The surface covered by this binder, on a RelE/StbE family addiction module toxin from Treponema pedis, takes in the N-terminal strand, the helices that follow it, and part of a strand from later in the chain. It mixes aliphatic side chains with charged ones, mostly lysine and arginine.

The target sequence is: MTVVLTNAAKKNLKALDKTAAKEIIKYLREIERLENPKIKGKSLKGNLSGLWRYRVMNYRILCRILEDKMIIYVIKIGHRKDVYSRIPVQV

The starting binder, an antibody Fv, is: VH: EVKLVESGPELKKPGETVKISCKASGFTFTDYYMNWVKQAPGKGLKWMGWINANTGVPTYADDFKGRFAFSLETSASTAYLQINNLKNEDTATYFCARMDYYGDPSTYWGQGTTLTVSS VL: DIVMTQAPATLSVTPGDRVSLSCRASQSDDVSVYWYQQKSHESPRLLLKYDKTLDSGIPSRFSGSGSGSDFTLTINSVEPEDVGMYYCQNNNPLSITFGGGTKLEIK

Heavy- and light-chain residues carry the prefixes H: and L:, and unprefixed residues belong to the target. Numbering runs sequentially along each chain. Each variant is built from, and compared with, the best design so far, called the reference. All structures and effects on binding are computed predictions, and none is a laboratory measurement.

The first mutation, L:p.Ser32Arg in CDR-L1, is predicted to give a far worse binder. L:Ser32 rests against Asn7, but the arginine variant cannot be placed on the target with confidence, so its contacts are unknown. Repulsion from nearby Lys10 and Lys11 is one possible cause.

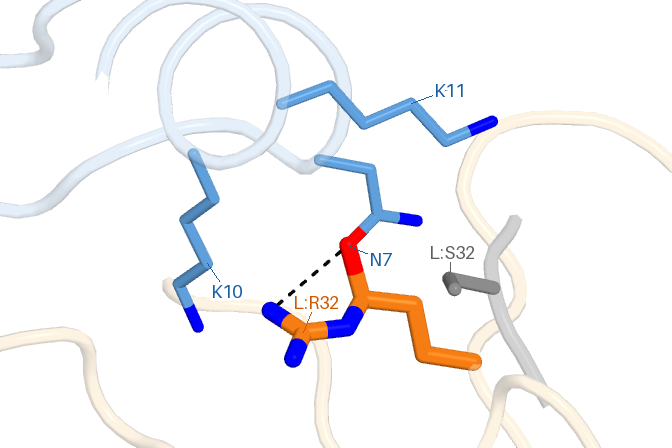
L:p.Ser32Arg, with the old side chain in gray, the new one in orange, and target residues Asn7, Lys10 and Lys11 in blue. These views use one predicted model apiece and draw its polar contacts as dashes; a bond that most other predictions lack is treated as absent in the text.

It seems from the prediction that L:p.Ser32Tyr, placed in the reference, is inconsequential for binding. Tyrosine keeps the contact with Asn7 and extends to Lys11. A large side chain can evidently fit here, but the added contact brings no clear benefit, and serine stays.

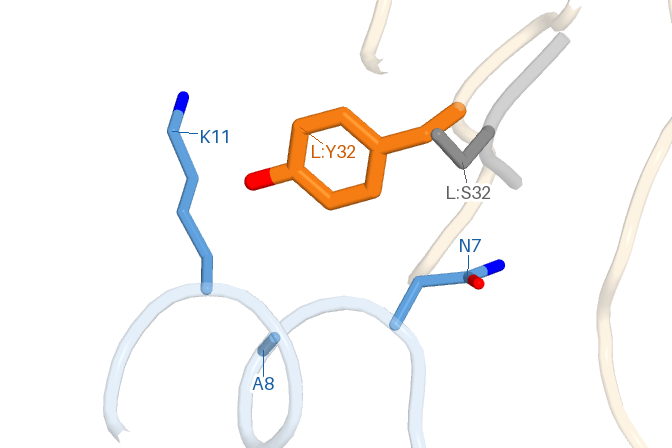
L:p.Ser32Tyr beside Asn7, Ala8 and Lys11.

On computed evidence, L:p.Asn91Tyr in CDR-L3 seems binding-neutral. The asparagine only grazes Asn7 and Lys10, whereas the tyrosine lies against Lys10 and hydrogen-bonds to Asn7 through its own backbone. Closer contact again gives no advantage, and the reference is unchanged.

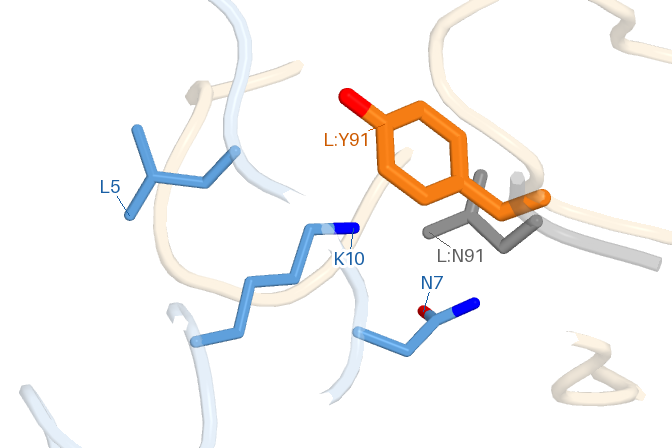
L:p.Asn91Tyr with Leu5, Asn7 and Lys10.

Once H:p.Tyr33Phe is introduced into CDR-H1, the binder is predicted to hold the target more tightly. Both rings pack against Thr2, but phenylalanine lacks the hydroxyl that bonds to the backbone of Val3. A polar group must shed water to enter an interface, and this hydroxyl may not recover that cost. The variant becomes the reference.

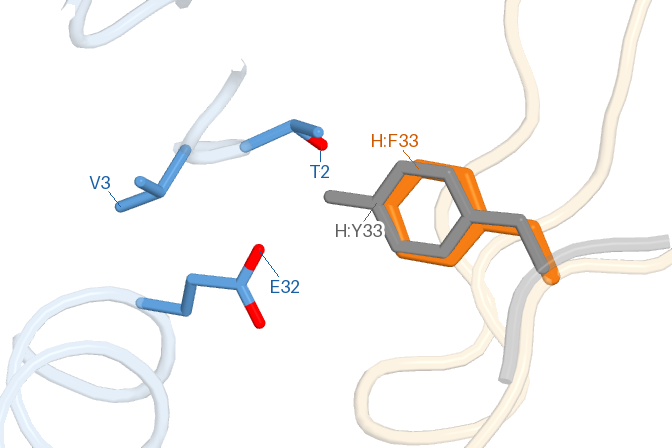
H:p.Tyr33Phe with Thr2, Val3 and Glu32.

In silico, H:p.Asn54Asp in CDR-H2 should lower affinity for the target. The asparagine hydrogen-bonds to Glu32, Arg33 and the backbone of Arg29. Aspartate forms a salt bridge with Arg33, but loses the bonds to Arg29 and Glu32 and brings its negative charge close to the latter. The site probably needs the hydrogen-bond donor that an amide supplies, and asparagine is retained.

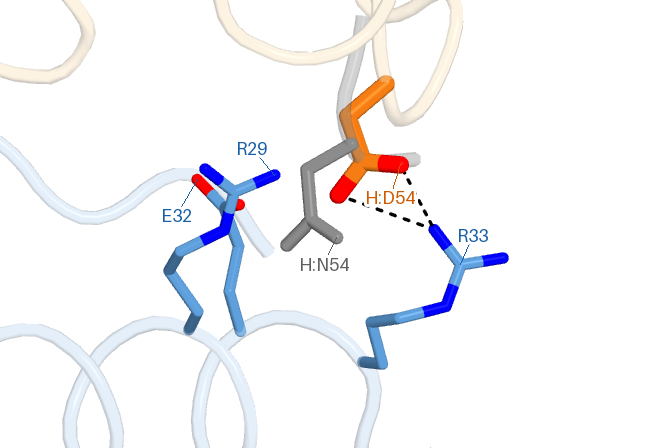
H:p.Asn54Asp among Arg29, Glu32 and Arg33.

With H:p.Phe33Arg, the modelled complex seems just as tightly bound. Arginine exchanges the packing against Thr2 for a hydrogen bond to the Val3 backbone and a salt bridge with Glu32. These polar interactions may roughly repay the lost packing and the cost of desolvating a charge. Phenylalanine remains in the reference.

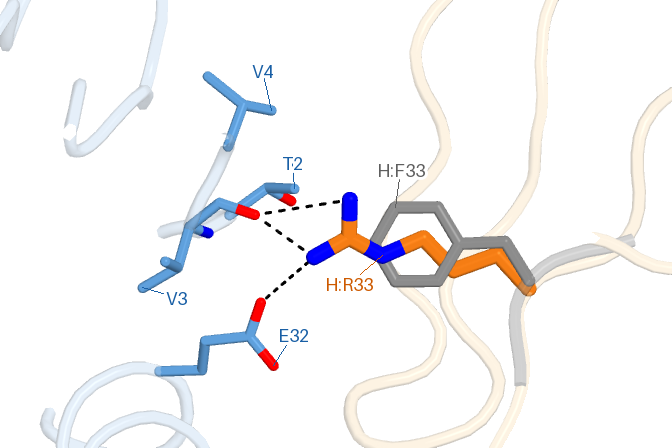
H:p.Phe33Arg with Thr2, Val3, Val4 and Glu32.

The CDR-L3 mutation L:p.Leu94Phe is expected to give a worse binder. Leucine sits against the strand residues Ile71 and Tyr73. Phenylalanine keeps both contacts and adds Val4, but elsewhere the salt bridge between H:Asp31 and Arg29 disappears. The larger ring may shift how the Fv sits, and it is not kept.

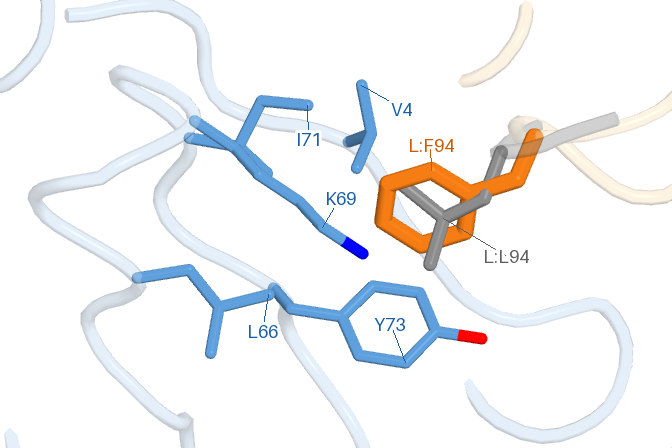
L:p.Leu94Phe with Val4, Leu66, Lys69, Ile71 and Tyr73.

Placed in the reference, L:p.Tyr50Asn in CDR-L2 appears inconsequential for predicted binding. Tyrosine both packs against Lys14 and hydrogen-bonds to it, while the shorter asparagine hardly reaches it. This suggests that those contacts contribute little, though with nothing gained the tyrosine stays.

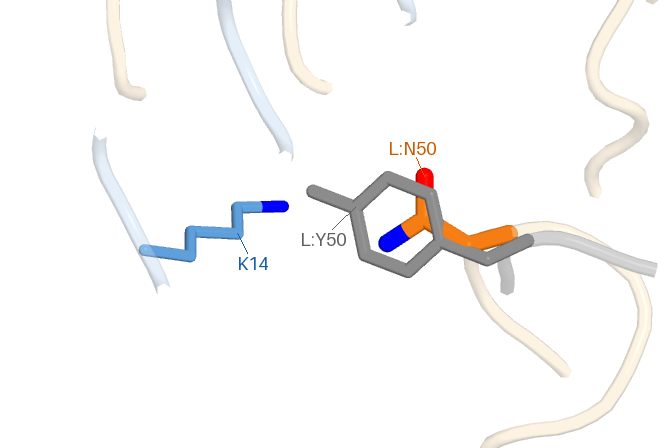
L:p.Tyr50Asn near Lys14.

By computation, L:p.Tyr50Gln also seems binding-neutral. Glutamine gives up the same interactions and merely brushes Asn7 and Lys14, while the backbone of H:Tyr102 gains a hydrogen bond to Lys10. The position apparently does not require an aromatic ring. The reference stands.

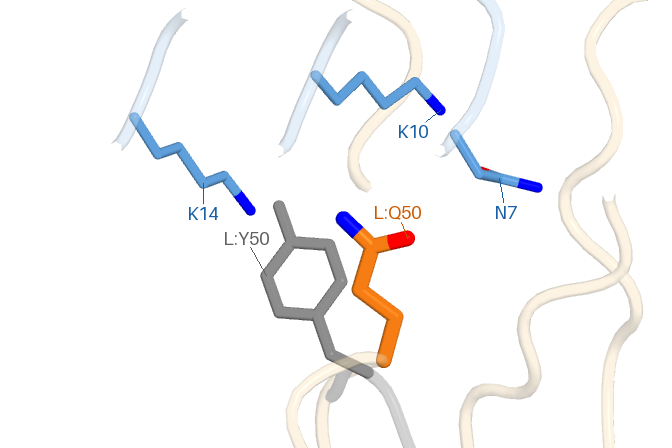
L:p.Tyr50Gln with Asn7, Lys10 and Lys14.

Once H:p.Gly103Leu is introduced into CDR-H3, the binder is expected to bind more tightly. Glycine offers only a backbone hydrogen bond to Lys10. In its place, leucine lies against Leu13, Lys14 and Ile25, and the gain plausibly comes from burying nonpolar helical surface that glycine cannot cover. The mutation is carried forward alongside H:Phe33.

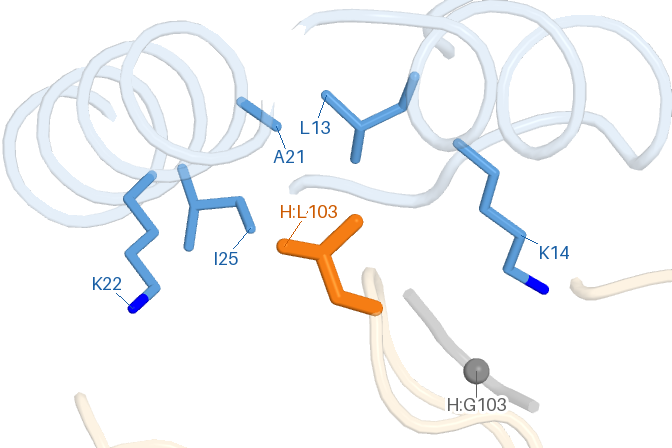
H:p.Gly103Leu, with the old binder laid onto the new pose, among Leu13, Lys14, Ala21, Lys22 and Ile25.

In silico, L:p.Leu94Phe, now made in the updated reference, should lower affinity sharply. Phenylalanine contacts Ile71 and Tyr73 just as leucine does, so the contacts do not explain the loss. An unfavorable result in both backgrounds nevertheless suggests that leucine's shape suits this site better, and leucine is kept.

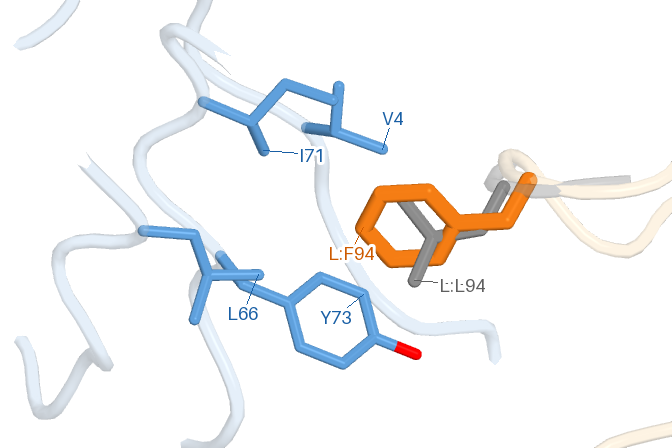
L:p.Leu94Phe with Val4, Leu66, Ile71 and Tyr73.

With H:p.Pro105Asp in CDR-H3, the modelled complex seems more tightly bound. Proline makes only glancing contact with Lys14, whereas aspartate forms a salt bridge with it. Charge pairing is the likely benefit, although removing proline may also let the loop adjust. H:Asp105 joins H:Phe33 and H:Leu103 in the reference.

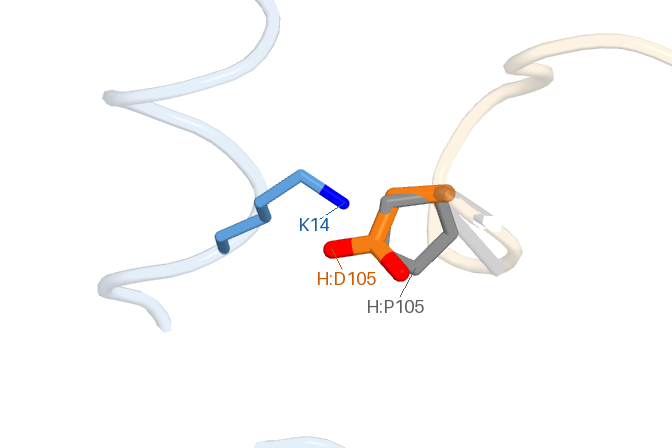
H:p.Pro105Asp near Lys14.

The reversion H:p.Phe33Tyr is predicted to give a worse binder. Tyrosine still meets Thr2 and adds hydrogen bonds to Glu32 and the Val3 backbone. Nearby, Arg29 gains a bond to the backbone of H:Thr30 but loses its packing with H:Asp31. As before, the hydroxyl may cost more to bury than its bonds return, so phenylalanine stays.

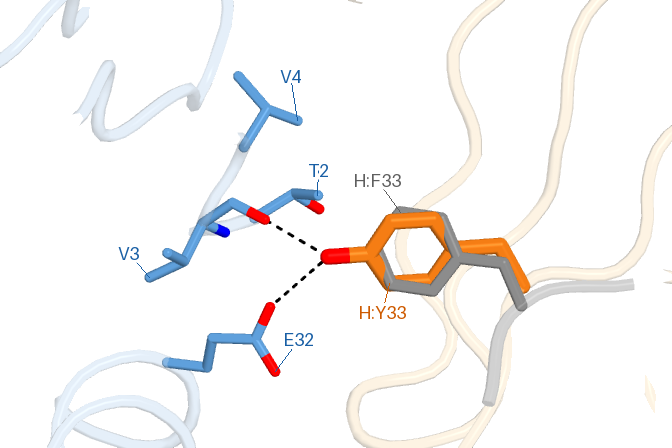
H:p.Phe33Tyr with Thr2, Val3, Val4 and Glu32.

It seems that H:p.Val57Ile in CDR-H2 makes no real difference to predicted binding. Valine scarcely reaches Thr2, and isoleucine only skims Met1 and Thr2. The position is probably too peripheral for an extra methylene group to matter, and valine is retained.

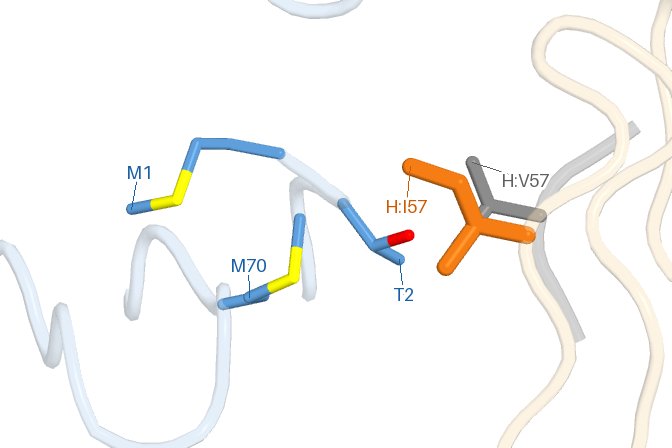
H:p.Val57Ile near Met1, Thr2 and Met70.

As modelled, H:p.Tyr102Arg in CDR-H3 seems to hurt binding severely. Tyrosine occupies a hydrophobic patch formed by Leu5, Leu13, Ile25 and Leu28. Arginine keeps only Ile25 and puts a positive charge near Arg29. In addition, H:Asp100 loses its packing and salt bridge with Lys10, and H:Leu103 loses contact with Lys14. New contacts of H:Tyr101 with Leu5 and L:Tyr50 with Lys10 do not compensate. Poorer burial and repulsion probably act together, and the variant is set aside.

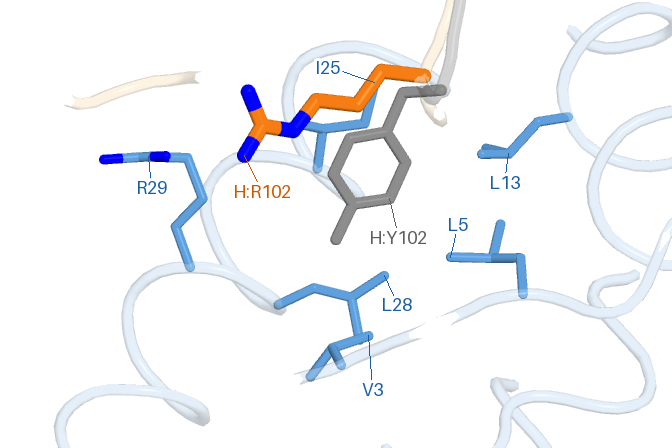
H:p.Tyr102Arg among Val3, Leu5, Leu13, Ile25, Leu28 and Arg29.

Once L:p.Ser32Met is introduced, the binder is predicted to hold the target more loosely. Methionine keeps the Asn7 contact and adds Lys11, as tyrosine does at this position. Here, however, H:Asp100 loses its packing and salt bridge with Lys10, and H:Tyr102 parts from Leu13. Since the bulkier tyrosine is tolerated in the starting design, these indirect losses are a likelier cause than size alone. Serine stays.

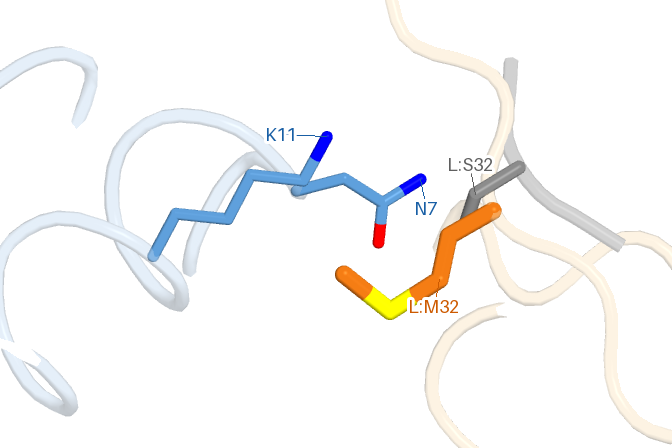
L:p.Ser32Met beside Asn7 and Lys11.

In silico, H:p.Tyr102Leu should reduce affinity. Leucine maintains contact with Leu5 and Ile25 but falls short of Leu13 and Leu28, while H:Asn54 gains a backbone hydrogen bond to Arg33. The penalty is milder than with arginine, which suggests that the patch favors both nonpolar character and the reach of a ring. Tyrosine is retained.

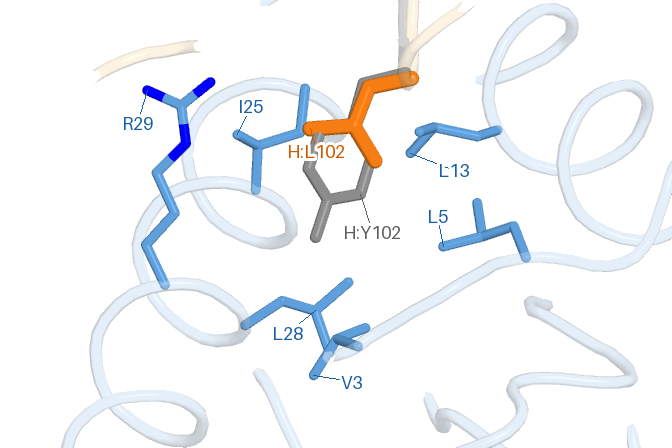
H:p.Tyr102Leu among Val3, Leu5, Leu13, Ile25, Leu28 and Arg29.

With L:p.Asn91Asp, the modelled complex seems far more loosely bound. In this reference the asparagine hydrogen-bonds to Asn7, whereas aspartate forms a salt bridge with Lys10. Packing is lost between H:Asp100 and Lys10, H:Tyr102 and Leu28, and L:Ser32 and Asn7, although H:Tyr102 now meets Arg29 and L:Tyr50 bonds to Lys14. Because uncharged tyrosine is tolerated here in the starting design, the charge may be responsible, perhaps by competing with H:Asp100 for the same lysine. The mutation is not kept.

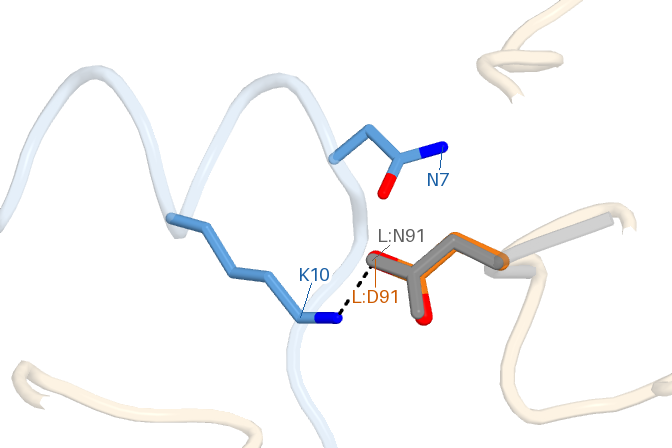
L:p.Asn91Asp with Asn7 and Lys10.

The best design overall is therefore H:p.Tyr33Phe/p.Gly103Leu/p.Pro105Asp, with the light chain unchanged. It is predicted to bind far better than the starting Fv, and its interface is modelled with confidence.

Its sequence is: VH: EVKLVESGPELKKPGETVKISCKASGFTFTDYFMNWVKQAPGKGLKWMGWINANTGVPTYADDFKGRFAFSLETSASTAYLQINNLKNEDTATYFCARMDYYLDDSTYWGQGTTLTVSS VL: DIVMTQAPATLSVTPGDRVSLSCRASQSDDVSVYWYQQKSHESPRLLLKYDKTLDSGIPSRFSGSGSGSDFTLTINSVEPEDVGMYYCQNNNPLSITFGGGTKLEIK

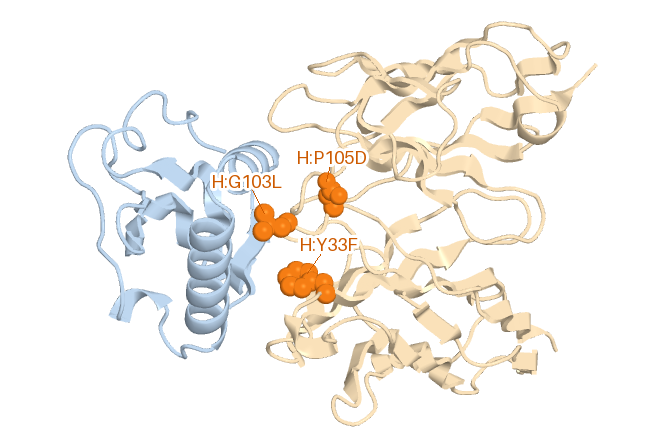
The whole final complex, with the target in pale blue, the binder in pale orange, and the side chains that differ from the start as orange spheres.

Against this target, the predictions favor a CDR-H3 that covers the hydrophobic patch and pairs with the lysines beside it. That means a large aromatic residue, H:Tyr102, over Leu5, Leu13, Ile25 and Leu28, and an aliphatic one, H:Leu103, against Leu13, Lys14, Ala21 and Ile25. The carboxylates of H:Asp100 and H:Asp105 meet Lys10 and Lys14, respectively.

Around this core, they favor phenylalanine over tyrosine at H:33, with arginine a comparable alternative. They also favor a neutral amide at H:54 beside Glu32 and Arg33, leucine at L:94 against Ile71 and Tyr73, and an uncharged residue at L:91. Serine suffices at L:32, while L:50 and H:57 tolerate the replacements tried. H:Asp31, H:Trp50, H:Asn52, H:Thr55, L:Asp30 and L:Pro93 also line the modelled interface, but their preferences are untested.

The predictions argue against shrinking H:102 or making it positive, against phenylalanine at L:94, and against arginine or methionine at L:32. Even on this largely basic surface, they disfavor an added carboxylate that lies next to Glu32 or shares Lys10 with an existing partner. A new contact is best judged together with the interactions it displaces.